User: The target is a BLUF domain-containing protein from Hymenobacter.

Target sequence: MIHLVYISVAAQDIDDLELRAMLDKYRHYNTARGITGMLFYSNRHIAQILEGEADVVEPLYEEISSDTRHINVVKMIHKTITQRSFAEWSMAFHPLDEVGFAHLEGFLLPSEVSQNPASLSMSDALVINLMRDAVFGAPSSPDTDSAAAS

Starting minibinder: SREEIERLLRELFRLVLEGGSDEEIERVAEELKRVLRNKKFHKEIDKLVRKAKSLKEEYPGISLEDFYEVASAIFKLMFPIFDNNFNPALQ

Predicted starting complex, target first:
Amino acid sequence: MIHLVYISVAAQDIDDLELRAMLDKYRHYNTARGITGMLFYSNRHIAQILEGEADVVEPLYEEISSDTRHINVVKMIHKTITQRSFAEWSMAFHPLDEVGFAHLEGFLLPSEVSQNPASLSMSDALVINLMRDAVFGAPSSPDTDSAAAS
Amino acid sequence: SREEIERLLRELFRLVLEGGSDEEIERVAEELKRVLRNKKFHKEIDKLVRKAKSLKEEYPGISLEDFYEVASAIFKLMFPIFDNNFNPALQ
Repeated sequence: MIHLVYISVAAQDIDDLELRAMLDKYRHYNTARGITGMLFYSNRHIAQILEGEADVVEPLYEEISSDTRHINVVKMIHKTITQRSFAEWSMAFHPLDEVGFAHLEGFLLPSEVSQNPASLSMSDALVINLMRDAVFGAPSSPDTDSAAAS
Repeated sequence: SREEIERLLRELFRLVLEGGSDEEIERVAEELKRVLRNKKFHKEIDKLVRKAKSLKEEYPGISLEDFYEVASAIFKLMFPIFDNNFNPALQ
């Protein structure tokens, strides 16, 4: 079993309608294939953690990295793991219509994912903190010192 | 090339972790700046060295492999592929 962690940029902004469709589609797909983890989304910025069997996760990553809807896919972690850190696959983002998302399975607010699972190694937790801060703390200005400040 | 950048980053982070002299660290940092060729990266390389030193201070028992992994993640998040794509409204 492995976990694979990457960052990317969506070619276009993803609105609430598309985010809802992605949550439903990818949660069903990942559950059927024994993939757990988390996707962070904000303002075209994507970071994702995928946990599962290597022969399932690695082909999925290749599909993602060749998909024209993703620009500049960068692999941050690719390691063998002995146990999962995530019970299921979820998405964290700020929708415009929070009420419409409040009870969807697998939806989380960014405030609900501020802490890492205790089973992550120190280095993996630090990398994931950096990525989460980069996605949710990404400013509209070029001053991005906060991206590495955790 | 990517291979040369990775080699220089590995050497840079090893020097920071193992307590290399400021002169040794500066020499590798200057070579990395030359290979990258973009003046914007020069300031970011200096910031990367400071962040790597801070990482060592915060986690003094960190292994070389863990240090390289975290410091490389800092580098990947700082540099222009990430910058250009995350700030399109400011371009």

Advisor: Every structure and effect on binding here is predicted by a model, not measured.

User: What do F41->H, I62->A and L90->P do to the binder?

Advisor: The variant scores far below the starting design, our reference, and cannot be placed reliably on the target. Of these residues, only I62 had a lasting contact, with target M122. Alanine may be too short to cover it, though the three effects cannot be separated.

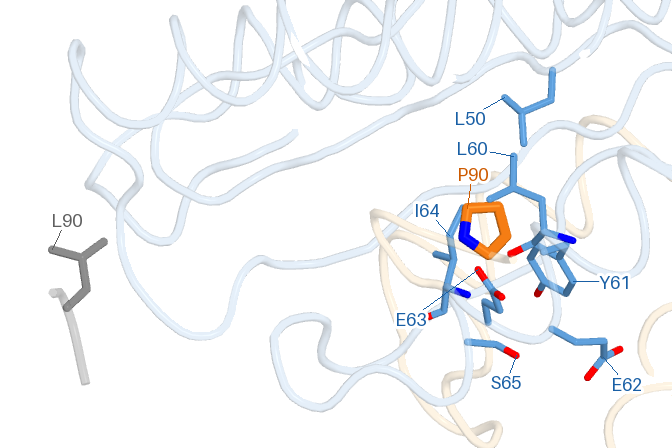
L90->P overlaid on the reference pose near target Y61 and E62, with the old side chain gray, the new orange and target residues blue. These views use one predicted model apiece and draw its polar contacts as dashes; only those that persist from model to model count as bonds in the text.

User: What about K51->V, D66->H and F86->W?

Advisor: They are predicted to impair binding severely, leaving no dependable pose. Binder K51 only grazed the target and F86 made no stable contact, but D66 hydrogen-bonded to target S123, where a bulkier histidine may fit poorly.

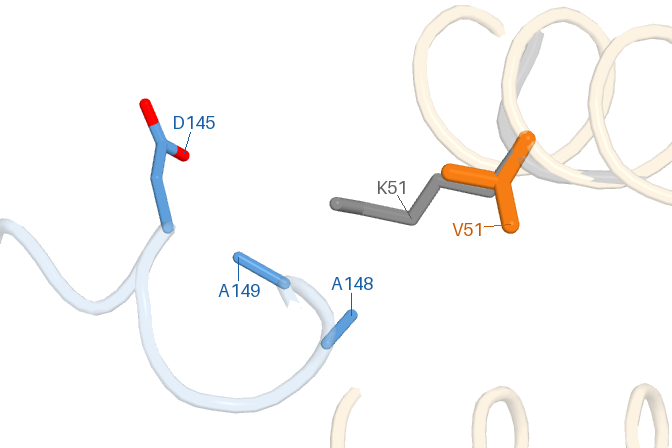
K51->V overlaid on the reference pose near target D145, A148 and A149.

User: And L55->A, E69->R and F82->R?

Advisor: This is a much poorer predicted binder, with an uncertain pose. Binder E69 formed a salt bridge with target K79, which arginine would repel. Binder F82 lay against target I7, H45 and A134, a largely nonpolar patch ill-suited to a charge.

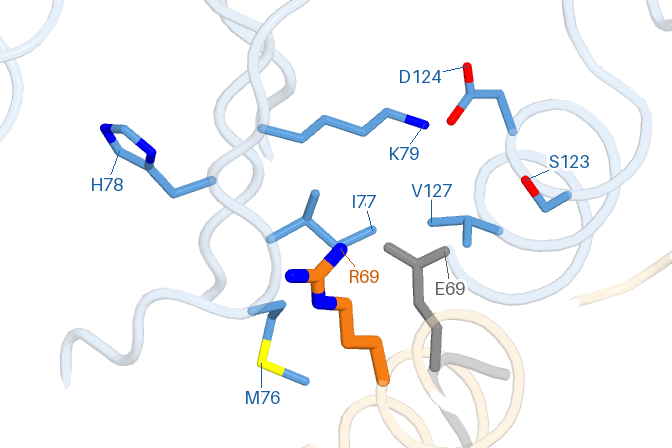
E69->R with target K79, S123 and D124.

User: How do V70->Y, I81->L and P88->D fare?

Advisor: They are computed to be highly unfavorable, and no clear binding mode emerges. Binder V70, on helix 4, nestled against target S123 and L126, where tyrosine may lack room. The loop mutations could also matter, since I81 touched target N72.

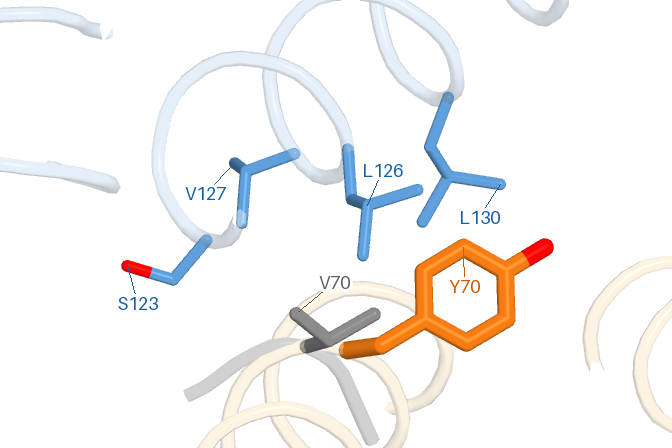
V70->Y with target S123, L126, V127 and L130.

User: What happens with L77->Y, N85->G and L90->F?

Advisor: The variant scores below the reference. Binder L77 sat against target M76 and L130; tyrosine keeps L130 but trades M76 for A134. The binder shifts and its D66 loses the hydrogen bond to target S123. Positions 85 and 90 stay out of steady contact, so the larger ring is a plausible cause.

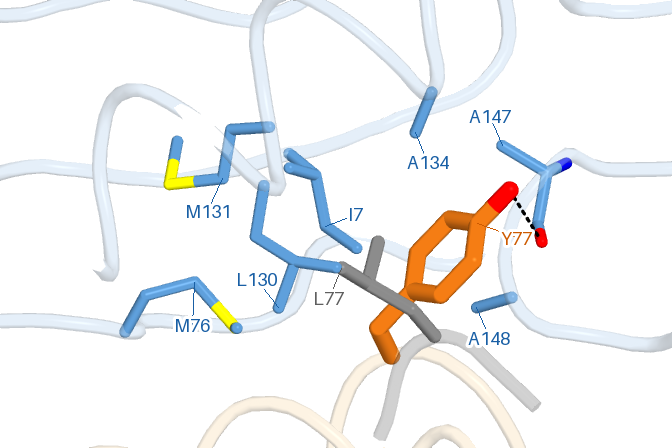
L77->Y with target M76, L130 and A134.

User: Take K47->H, Y59->V and I74->T.

Advisor: Predicted binding diminishes sharply, with no reliable pose. Binder Y59 covered target M122 and L126, and binder I74 met target L130. Both replacements are smaller, probably leaving these hydrophobic residues less well covered.

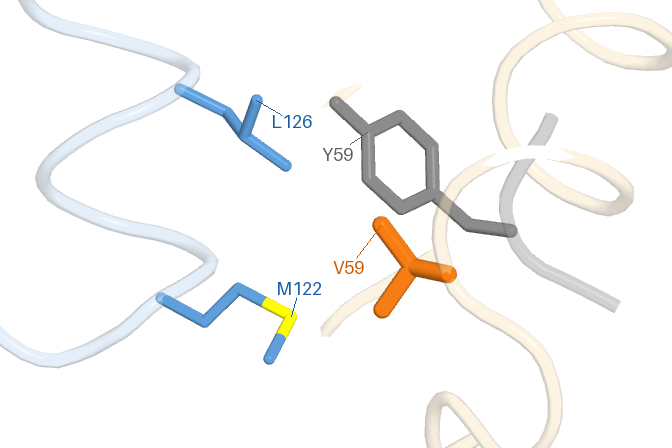
Y59->V with target M122 and L126.

User: What do G61->Q, I62->L and Q91->H do?

Advisor: They are predicted to improve binding, and this variant becomes the reference. Binder Q61 reaches target M122, which glycine did not, while L62 keeps isoleucine's contact there and H91 makes no lasting one. Fuller coverage of the methionine may explain the gain, which comes even though the pose moves and binder D66 loses its hydrogen bond to target S123.

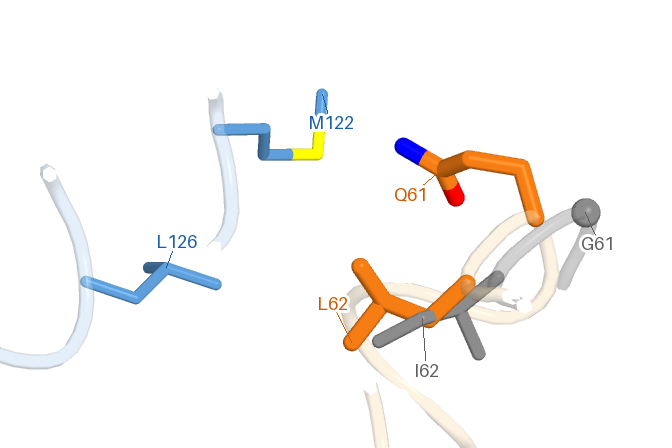
I62->L and G61->Q with target M122 and L126.

User: From there, what about Q61->F, A73->I and K76->M?

Advisor: The result is a far poorer predicted binder, with no trustworthy placement. Binder Q61 touched target M122 and A73 faced target V127, so larger groups may crowd either spot. Methionine also lacks the amine with which binder K76 could hydrogen-bond to the backbone of target K75.

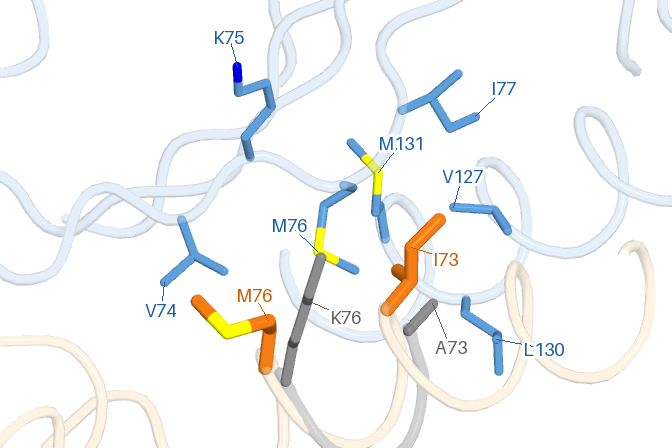
A73->I and K76->M overlaid on the reference pose near target K75, M76 and V127.

User: And I74->D, D83->L and N85->A?

Advisor: These are computed to be unfavorable. Binder D74 still meets target L130, but putting a carboxylate against leucine is probably costly. In the shifted pose, binder L83 and E69 gain contacts with target V74 and V127 respectively, while binder L62 leaves target M122.

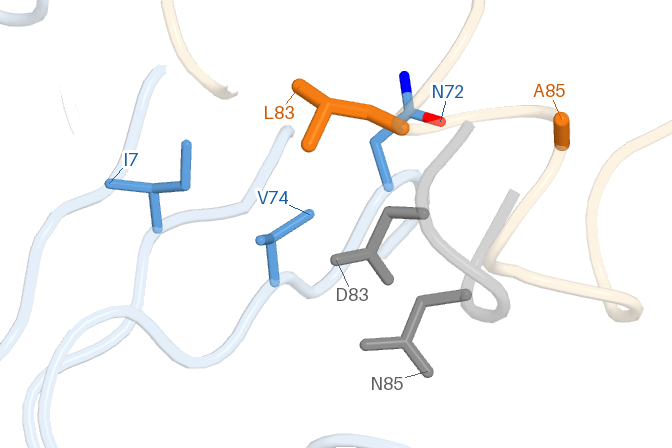
D83->L and N85->A near target N72 and V74, with the old binder overlaid on the new pose.

User: How about D66->H, E69->V and A73->L?

Advisor: The variant falls far below the reference in the predictions, its pose unresolved. Valine cannot keep binder E69's salt bridge to target K79, and histidine and leucine add bulk against target S123 and V127. Any of these could contribute.

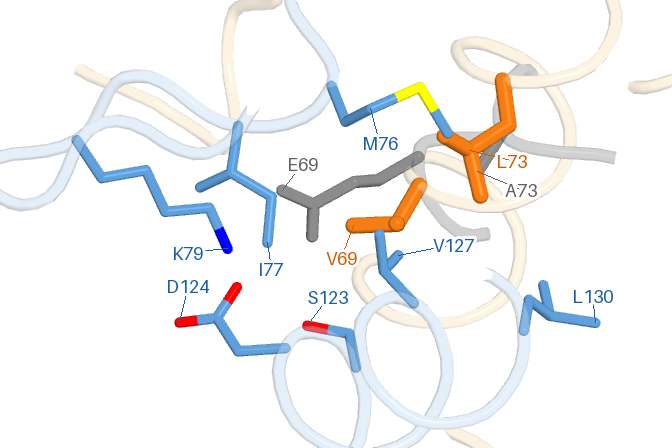
E69->V and A73->L overlaid on the reference pose near target K79, S123 and V127.

User: What comes of Y59->F, E69->F and N85->Q?

Advisor: They are predicted to diminish binding greatly, and the binder's position is uncertain. Phenylalanine keeps the ring of binder Y59, which rested on target L126, so the likelier problem is position 69, where it can neither pair with target K79 nor hydrogen-bond to target S123.

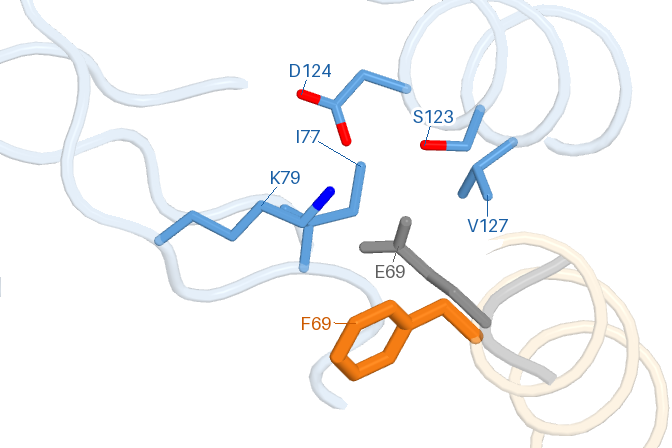
E69->F overlaid on the reference pose near target K79, S123 and D124.

User: Consider E69->K, I74->M and K76->G.

Advisor: This scores far below the reference. In an altered pose, binder K69 gains a salt bridge to target D124 but sits near the like charge of target K79. Binder M74 retains target L130. Glycine at 76 gives up the packing on target V74 and M76 and the hydrogen bond to target K75, a loss that may weigh heavily.

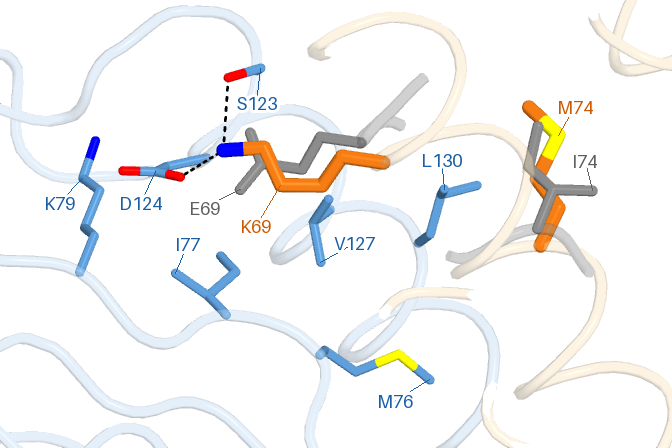
E69->K and I74->M with target K79, D124 and L130.

User: What about Q61->V, L62->I and F86->V?

Advisor: They are computed to be strongly unfavorable, with no convincing pose. Binder Q61 and L62 both touched target M122, while F86 only brushed target N72. Two adjacent beta-branched residues may restrict the loop's fit around the methionine.

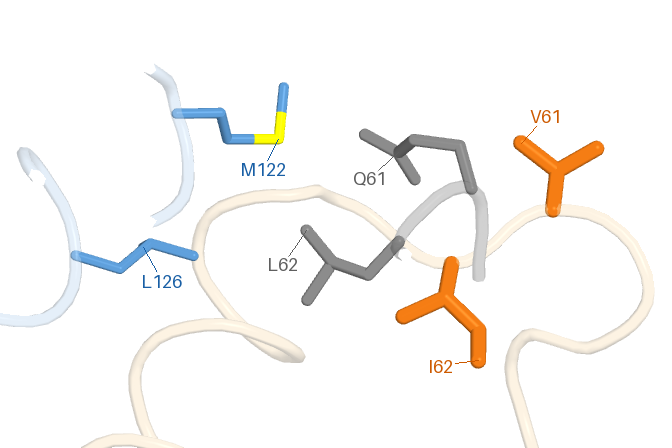
L62->I and Q61->V overlaid on the reference pose near target M122 and L126.

User: And L55->I, P80->A and N85->L?

Advisor: Together they make a much poorer predicted binder. Binder position 55 still skims target L126, position 80 skims target N72 and V74, and 85 has no stable partner. The pose changes, bringing binder K51 onto target L130, but the contacts do not explain the drop.

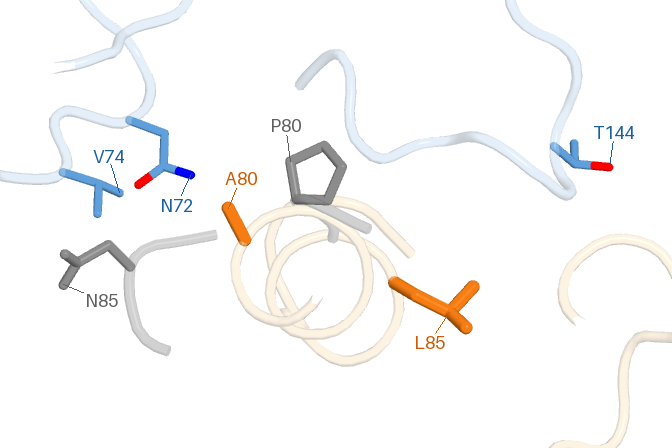
P80->A and N85->L near target N72 and V74, with the old binder overlaid on the new pose.

User: How do E69->D, K76->R and I81->V compare?

Advisor: They are predicted to impair binding. As the pose shifts, binder D69 loses glutamate's bonds to target K79 and S123, suggesting that reach matters as well as charge. Binder R76 keeps target V74 and M76 but drops the backbone hydrogen bond, and V81 grazes target N72 as before.

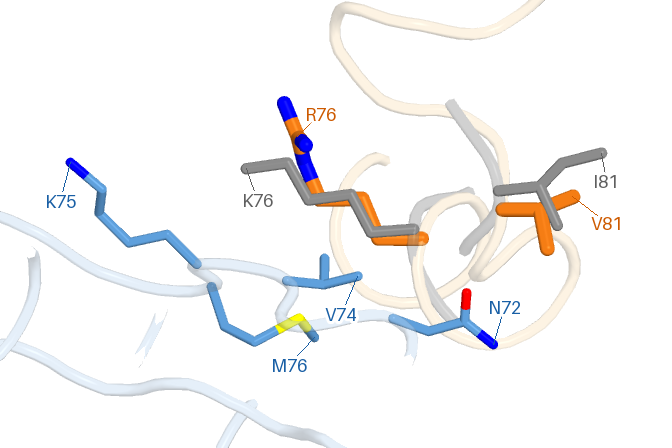
K76->R and I81->V with target N72, V74, K75 and M76.

User: What do L55->F, A73->I and F86->M do?

Advisor: The variant scores far below the reference and lacks a dependable pose. Binder L55 and F86 made only glancing contacts, whereas A73 lay directly against target V127. Isoleucine may again be too large there, although it never appears alone.

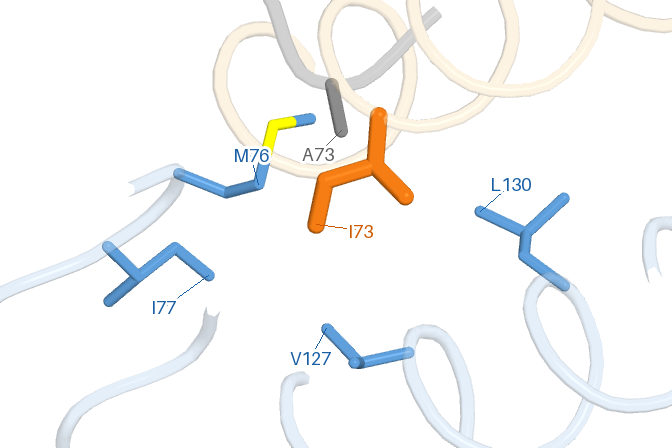
A73->I with target M76, I77, V127 and L130.

User: What about A73->V, K76->Y and I81->D?

Advisor: They are predicted to boost binding, giving a new reference. Where alanine touched only target V127, binder V73 also reaches target M76, I77 and L130, apparently filling a hydrophobic hollow. Binder Y76 keeps target V74 and M76 but loses the hydrogen bond to target K75's backbone, which binder R2 supplies in the shifted pose. Binder E69 trades its hydrogen bond to target S123 for packing on target I77 and K79, and D81 still only brushes target N72. Valine is the likeliest contributor, though its effect is not isolated.

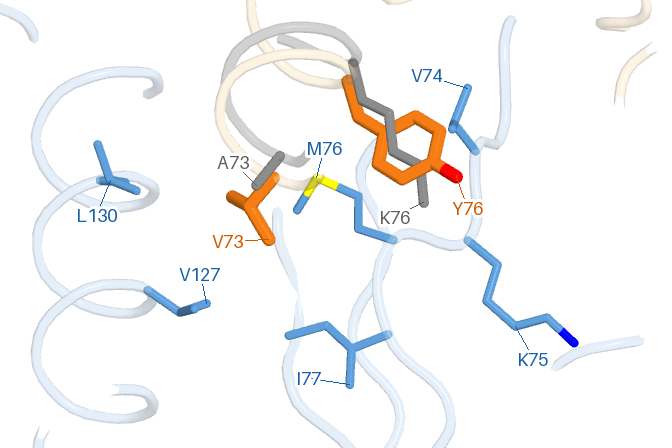
K76->Y and A73->V with target V74, M76, I77, V127 and L130.

User: Which design comes out best?

Advisor: That last variant, which carries G61->Q, I62->L, A73->V, K76->Y, I81->D and Q91->H. It is a better predicted binder than the start, and its interface is modelled with confidence.

Final sequence: SREEIERLLRELFRLVLEGGSDEEIERVAEELKRVLRNKKFHKEIDKLVRKAKSLKEEYPQLSLEDFYEVASVIFYLMFPDFDNNFNPALH

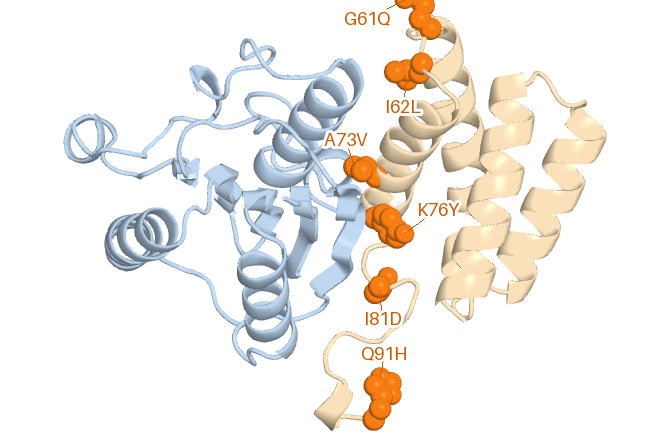
The final complex, with the target pale blue, the binder pale orange and side chains that differ from the start as orange spheres.

User: What does this target want from a binder?

Advisor: The predictions favor close hydrophobic packing on the target's helical M122, L126, V127 and L130 and its strand residues V74, M76 and I77. Binder helix 4 supplies most of it, through medium-sized aliphatic side chains at V70, V73, I74 and L77 and a large residue such as tyrosine at 76. Binder loop residues Y59 and L62 cover target M122, and binder D66 rests against target S123. Glutamate at binder 69 has the charge and length to pair with target K79.

Because mutations came in threes, the warnings are inferences. The predictions disfavor replacing binder E69, going larger than valine at 73, placing aromatic rings at 66, 70 or 77, making 74 polar, and cutting back the side chains at 59, 62 or 76.